Side-chain swaps in a minibinder against bacterial ribosomal protein bS20

The target was the bacterial small ribosomal subunit protein bS20, with the sequence: MANIKSAIKRARQNTKRNALKSSQRATTRTAVKAVLNAVEENNKDSAKEALAKAEKTLDSMAGKKVITKNKASRTKSRLSKKVKALT

The starting design was a 71-residue minibinder, with the sequence: SSEAEAAALRKFIATLIEVVKDLRNDVADARREGRRRGGPGARRETREQIQSARQNFIDDVAEAIEDYLAQ

Folding the sequences together gives this model.
């Protein structure tokens, strides 16, 4: 059974873990948004560059289990379709 | 201007629908992966992934609202 000191230690570790996960989610969101912004500007070269960076970020975050592999795949597919629609 | 307002509202609603669908998919994925691995460690990871999906949903909704209000 966890005593009070052990419970406090676990709570602090959970807070640090949540802060890291929040930062990693923000990094992922920023990368995805960069693709969407480039698509909205109708800038194919910028969109392709942003897509390559976003794919690396999504794969990295899936490896760290910040997001699932299926979520990474769905997101890459949606972004790729939007970039391909530029021409 | 009324046409622009209607278009902005439609885009906002479409975004929210996609955000809800993404949450459903994320939760289903987490549960499916947890069932495949099994055991107490997998259950804790499933709960953490669902909690992460809920936080991402909150962030997605906030971003959609901010984007809508900017129009």
């Amino acid at each position: 059974m966890a005593n009070i000191k052990s419970a406090i230690k676990r709570a602090r570790q959970n807070t640090k873990r949540n802060a890291l996960k929040s930062s990693q989610r923000a990094t992922t969101r920023t990368a995805v948004k960069a693709v969407l912004n480039a698509v909205e500007e109708n800038n194919k070269d910028s969109a392709k560059e942003a897509l390559a960076k976003a794919e690396k970020t999504l794969d990295s975050m899936a490896g760290k289990k910040v997001i699932t592999k299926n979520k990474a795949s769905r997101t890459k597919s949606r972004l790729s379709k939007k970039v391909k629609a530029l021409t | 201007s009324s046409e622009a307002e209607a278009a902005a509202l439609r885009k906002f609603i479409a975004t929210l629908i996609e955000v809800v669908k993404d949450l459903r998919n994320d939760v289903a994925d987490a549960r499916r992966e947890g069932r495949r691995r099994g055991g107490p460690g997998a259950r804790r990871e499933t709960r953490e992934q669902i909690q992460s999906a809920r936080q991402n949903f909150i962030d997605d909704v906030a971003e959609a609202i901010e984007d809508y209000l900017a129009q």

All structures and outcomes described here came from computational prediction, and none reflects a measured affinity.

The first mutant carried Asn25→Asp in binder helix 1, where the asparagine lay against target Arg74. The swap was predicted to be harmless but brought no clear gain, so the starting sequence remained the working design. Asp25 kept the contact and added a salt bridge to that arginine, perhaps of little value because binder Asp26 and Asp29 already paired with it.

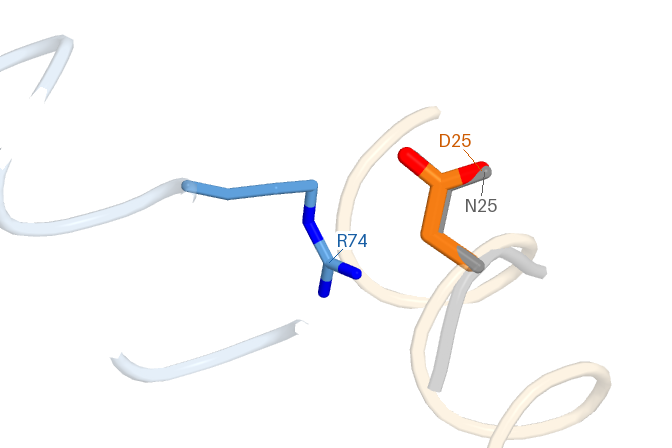
Binder Asn25→Asp beside target Arg74, with the old side chain in gray, the new one in orange and target residues in blue. These views use one predicted model apiece and draw its polar contacts as dashes; the text follows the consensus of the predictions, so the two can differ.

Binder Arg37, also in helix 1, sat near the like charge of target Lys65. With Arg37→Lys, the modelled interaction was essentially unchanged, and arginine was retained. The lysine stayed close to the same target residue, so any repulsion presumably persisted.

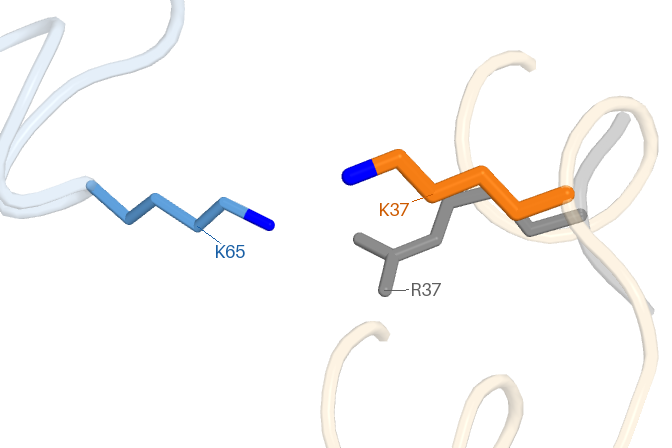
Binder Arg37→Lys beside target Lys65.

Leu23→Phe enlarged a helix 1 side chain that had no consistent contact with the target. It was predicted to be helpful and entered the working design. Phe23 made no lasting contact either, so the interface did not explain the gain, although the aromatic ring may have altered packing within the binder.

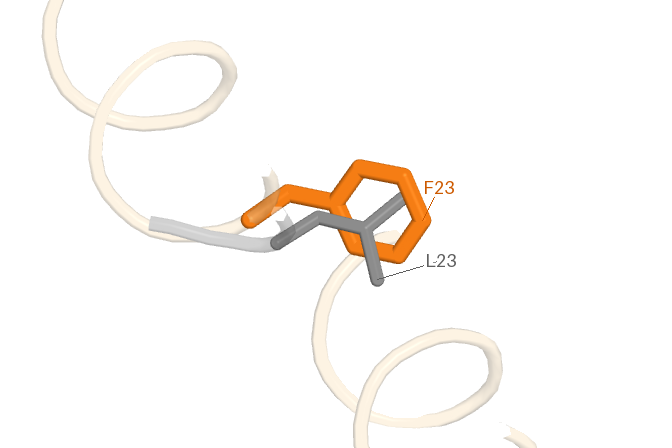
Binder Leu23→Phe, with no target residue close enough to be drawn.

In binder helix 2, Asn56→Glu replaced an amide that hydrogen-bonded to target Arg29. The modelled interaction became weaker, and the swap was dropped. Glu56 gave up the hydrogen bond for a salt bridge with target Lys71, suggesting that a short, neutral side chain suited this position better even when a charged partner was available.

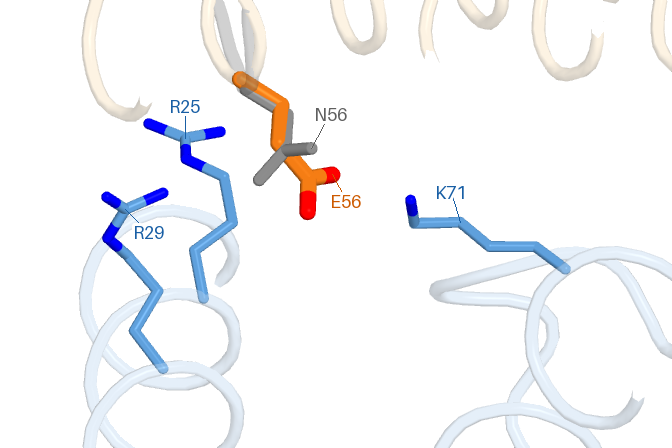
Binder Asn56→Glu with target Arg25, Arg29 and Lys71.

Ser52→Thr added a methyl group to a helix 2 residue that only grazed target Arg25 and Val66. This was predicted to be strongly damaging, and serine stayed. Thr52 rested against target Ile67 in a shifted pose. Binder Asp26 left target Lys71 to hydrogen-bond with target Thr68, while binder Asn56 met target Ile67 and lost its hydrogen bond to target Arg29. In this sequence background, the new contacts apparently did not repay the lost ones.

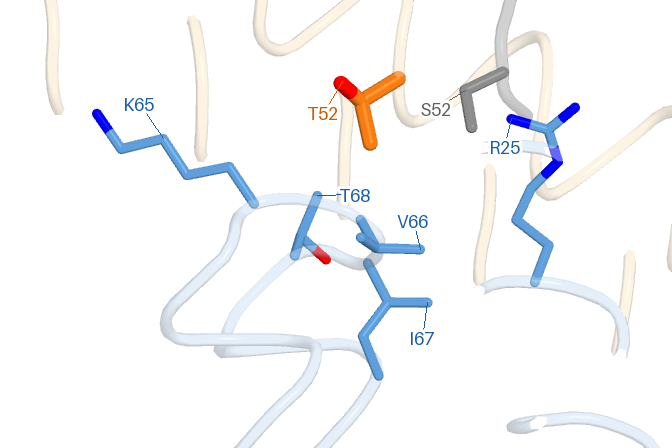
Binder Ser52→Thr with target Arg25, Lys65, Val66, Ile67 and Thr68.

The next mutant, Arg24→Lys, altered a helix 1 residue with no persistent target partner. The prediction was neutral, and the working design kept arginine. Lys24 also stayed out of the interface, where an exchange that preserved the charge probably mattered little.

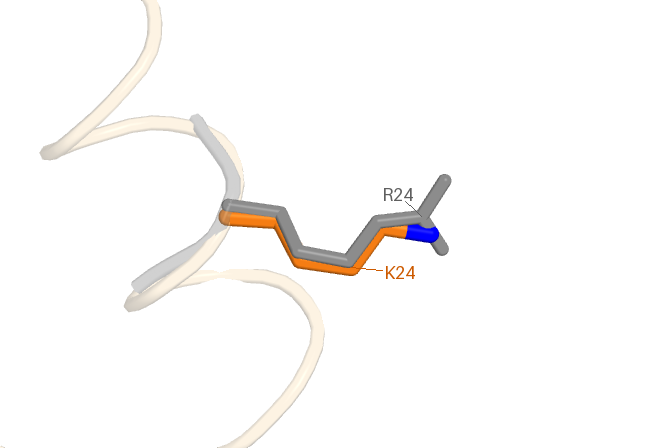
Binder Arg24→Lys, with no target residue near enough to be shown.

Asp29→Asn removed the charge from a helix 1 residue that lay against target Asn70, hydrogen-bonded to it and formed a salt bridge with target Arg74. The modelled interaction weakened sharply, and the mutant was set aside. Asn29 still touched target Asn70 but made neither polar bond. The binder shifted and, despite some new contacts, lost the salt bridges from its Lys11 to target Glu40 and from its Asp22 to target Lys71. Because asparagine is nearly the same size as aspartate, the carboxylate itself seemed important for holding the pose.

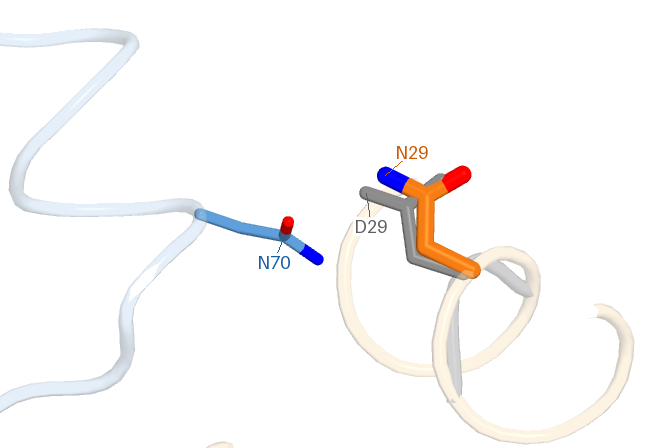
Binder Asp29→Asn beside target Asn70, with the old binder laid onto the new pose.

Asp29→Ile put a branched hydrocarbon in place of the same partner of target Asn70 and Arg74. It was predicted to be harmful, and aspartate was retained. Ile29 only brushed target Asn70, the pose shifted, and the same salt bridges were lost elsewhere. This again pointed to a need for the carboxylate, though the contacts did not explain why isoleucine cost less than asparagine.

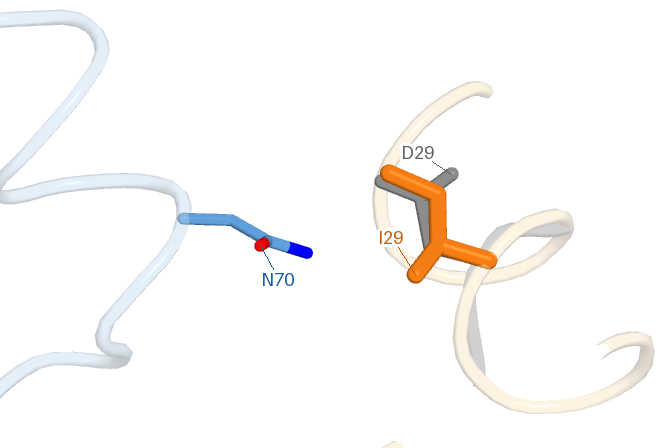
Binder Asp29→Ile beside target Asn70, with the old binder laid onto the new pose.

A double mutant, Asp59→Glu with Asp60→Glu, lengthened neighbouring acids in helix 2. Asp59 had touched target Arg29 and shared a backbone hydrogen bond with it, and Asp60 had formed a salt bridge to the same arginine. The pair was predicted to be advantageous, and both swaps joined Phe23 in the working design. Glu59 formed salt bridges with target Arg25 and Arg29, whereas Glu60 lay against Arg29 without one. Binder Glu63 also moved its close packing from target Lys33 to target Arg29. The extra reach may have suited these arginines, but this mutant alone could not apportion the credit.

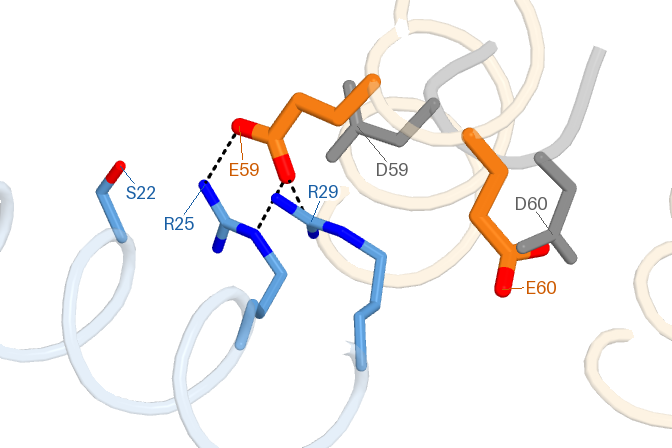
Binder Asp59→Glu and Asp60→Glu with target Ser22, Arg25 and Arg29.

Asp22→Tyr in helix 1 was combined with Gln55→Asp in helix 2. Asp22 had formed salt bridges with target Lys71 and Arg74, and Gln55 had leaned on target Arg25. Predicted to be severely harmful, the combination was discarded. The binder adopted a different pose, in which Tyr22 lay against target Arg74 and hydrogen-bonded to target Arg78, and Asp55 paired with target Arg25. Losing the acid at position 22 was a plausible cause, although neither swap was tested alone.

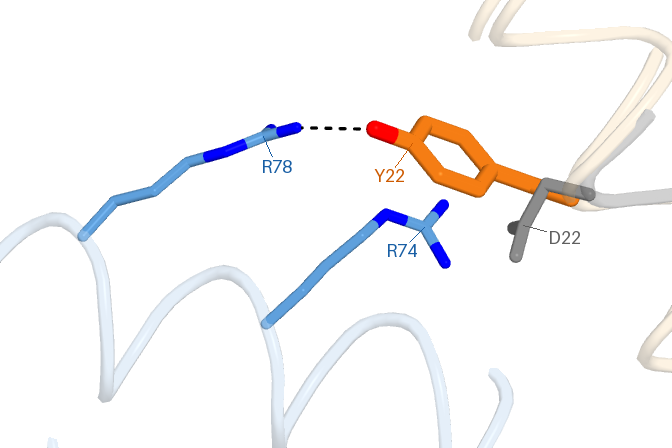
Binder Asp22→Tyr with target Arg74 and Arg78, the old binder laid onto the new pose.

Glu59→Asp shortened the acid that bridged target Arg25 and Arg29, leaving binder Glu60 in place. The modelled interaction grew weaker, so glutamate stayed. Asp59 kept its packing and salt bridge with target Arg29 but no longer paired with target Arg25. In this pose, the additional methylene of glutamate appeared necessary to reach both arginines.

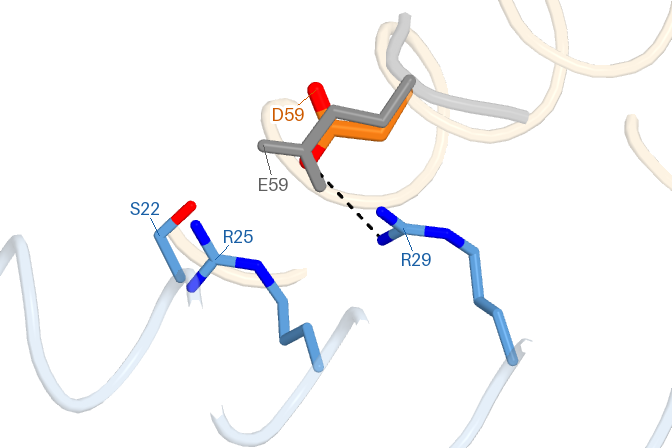
Binder Glu59→Asp with target Ser22, Arg25 and Arg29.

Ser52→Val and Glu59→Leu together placed hydrophobic groups in helix 2, where the serine had skimmed target Arg25 and Val66 and the glutamate had paired with target Arg25 and Arg29. The modelled interaction was much weaker, and neither swap was kept. In a shifted pose, Val52 met target Arg25 and Leu59 scarcely reached target Arg29, which now paired with binder Glu60. The lost salt bridges at position 59 probably contributed, but their effect could not be separated from that of the valine.

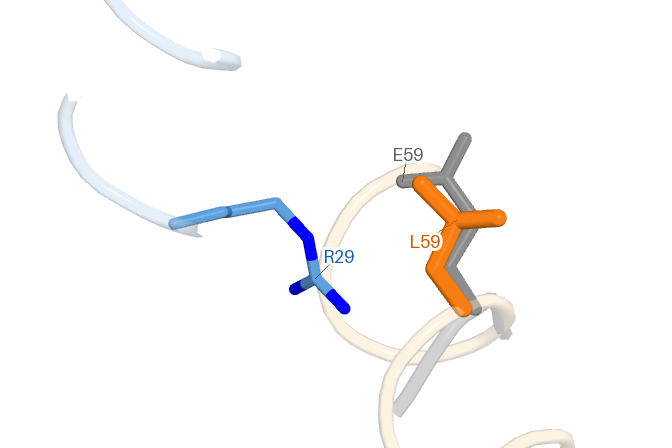
Binder Glu59→Leu beside target Arg29, with the old binder laid onto the new pose.

Glu59→Thr exchanged the same partner of target Arg25 and Arg29 for a short, neutral, polar residue. It was predicted to be damaging and was not adopted. Thr59 touched target Arg29 but could form no salt bridge, and binder Glu60 and Glu63 no longer nestled against that arginine. A hydroxyl seemed a poor substitute for a negative charge here.

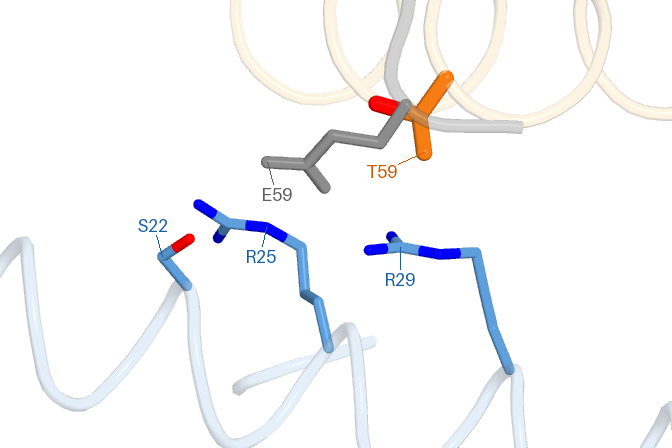
Binder Glu59→Thr with target Ser22, Arg25 and Arg29.

One turn along helix 2, Glu63→Trp replaced an acid that lay against target Arg29 and formed salt bridges with it and with target Lys33. The swap weakened the modelled interaction, leaving the working design as it was. Trp63 spread across target Arg25, Ala26 and Arg29, while binder Asn56 lost its hydrogen bond, and binder Glu59 its packing, with target Arg29. Broad aromatic contact apparently did not make up for the missing charge and the disturbed neighbours.

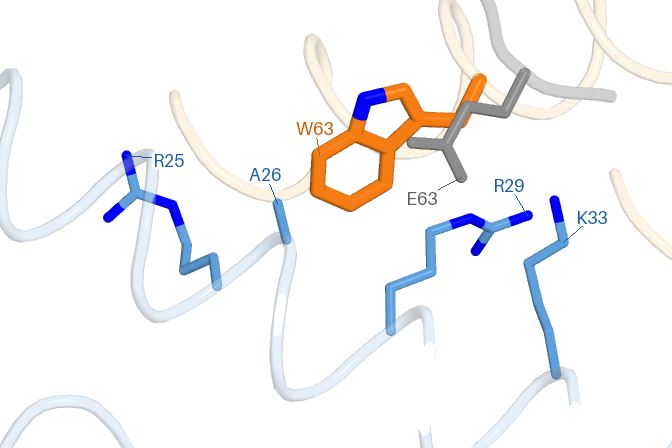
Binder Glu63→Trp with target Arg25, Ala26, Arg29 and Lys33.

Ser52→Thr was then made in the working design that contained Glu59 and Glu60, where the serine still made only glancing contact with target Arg25 and Val66. This time it was predicted to be helpful and was carried forward. As before, Thr52 settled against target Ile67, binder Asp26 traded its salt bridge with target Lys71 for a hydrogen bond to target Thr68, and binder Asn56 lost its bond to target Arg29. In addition, binder Asp22 gained a backbone hydrogen bond with target Arg74, binder Gln49 reached target Thr68, and binder Arg37 was no longer close to target Lys65. The two threonine mutants differed only at positions 59 and 60, so the longer acids may have let the binder accommodate threonine while staying engaged with the target's basic residues.

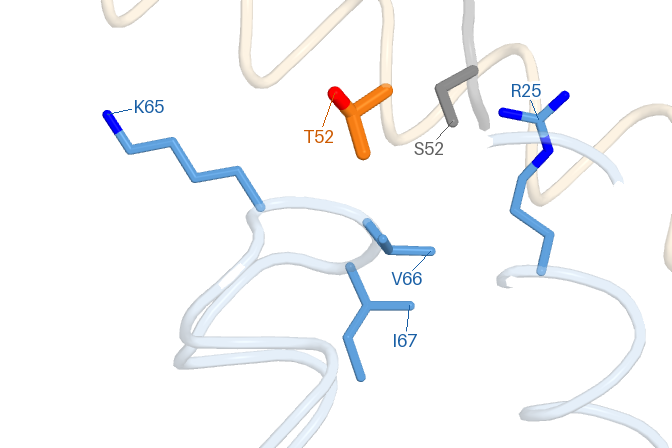
Binder Ser52→Thr with target Arg25, Lys65, Val66 and Ile67.

Ala53→Ile enlarged the adjacent helix 2 residue, which had no regular contact with the target. The swap was predicted to be harmful, and alanine remained. Ile53 reached target Thr68, but binder Asn56 lost its contact with target Lys71, suggesting that the added bulk disturbed the fit nearby.

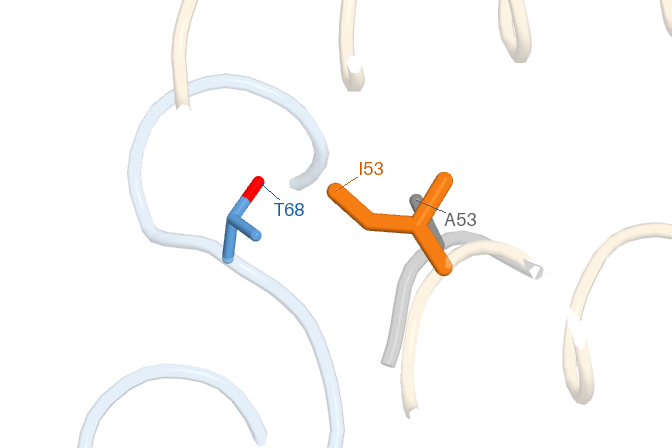
Binder Ala53→Ile beside target Thr68.

Glu59→Asp was repeated with Thr52 present, at which point the glutamate lay along target Arg25 and paired with both it and target Arg29. It was predicted to be tolerated, with no clear gain, and the working design kept Glu59. Asp59 now preserved those contacts, although binder Asn56 lost touch with target Arg25. Side-chain length thus seemed to matter only when it determined whether the acid could reach both arginines.

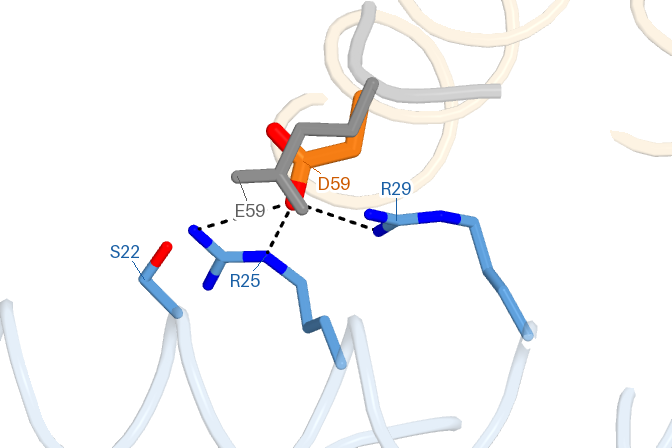
Binder Glu59→Asp with target Ser22, Arg25 and Arg29.

The best design overall carried Leu23→Phe, Ser52→Thr, Asp59→Glu and Asp60→Glu. Its modelled interaction was far stronger than that of the starting design, and its interface was predicted with confidence. Its sequence was: SSEAEAAALRKFIATLIEVVKDFRNDVADARREGRRRGGPGARRETREQIQTARQNFIEEVAEAIEDYLAQ

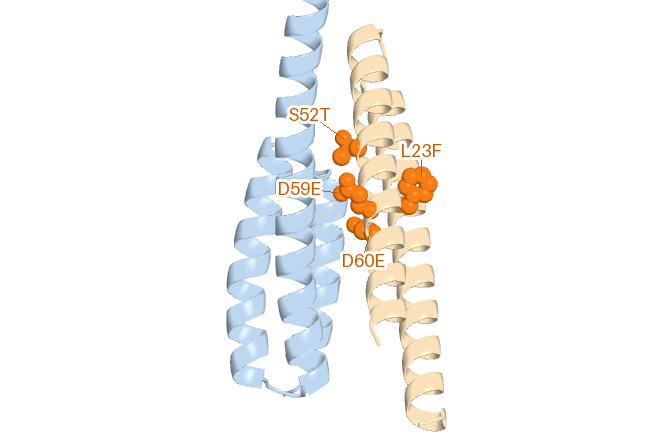
The whole final complex, with the target in pale blue, the binder in pale orange and the side chains that differ from the start as orange spheres.

Taken together, the predictions favored a binder that presented acids along both helices to a largely basic target surface. In helix 1 of the final design, Glu18 paired with target Arg78, Asp22 with target Lys71 and Arg74, and Asp26 and Asp29 with target Arg74, while Lys11 met target Glu40. The need for a carboxylate on this helix was clearest at position 29. In helix 2, position 59 called for an acid able to span target Arg25 and Arg29, which glutamate did in both backgrounds examined. Glutamate was also preferred to tryptophan at position 63, beside target Arg29, and binder Glu60 and Asp67 extended the network to target Lys71 and Lys33, respectively.

Near the target loop from Lys65 to Thr68, the predictions favored compact, neutral binder residues: alanine at 53, asparagine at 56, which hydrogen-bonded to the backbone of target Val66, and threonine at 52 against target Ile67, though only once Glu59 and Glu60 were present. Phenylalanine was preferred at binder position 23 without any steady target contact. The predictions disfavored replacing interface acids with neutral, hydrophobic or aromatic residues and adding bulk at position 53, and they did not reward extra acids at positions 25 or 56, even though each formed a new salt bridge.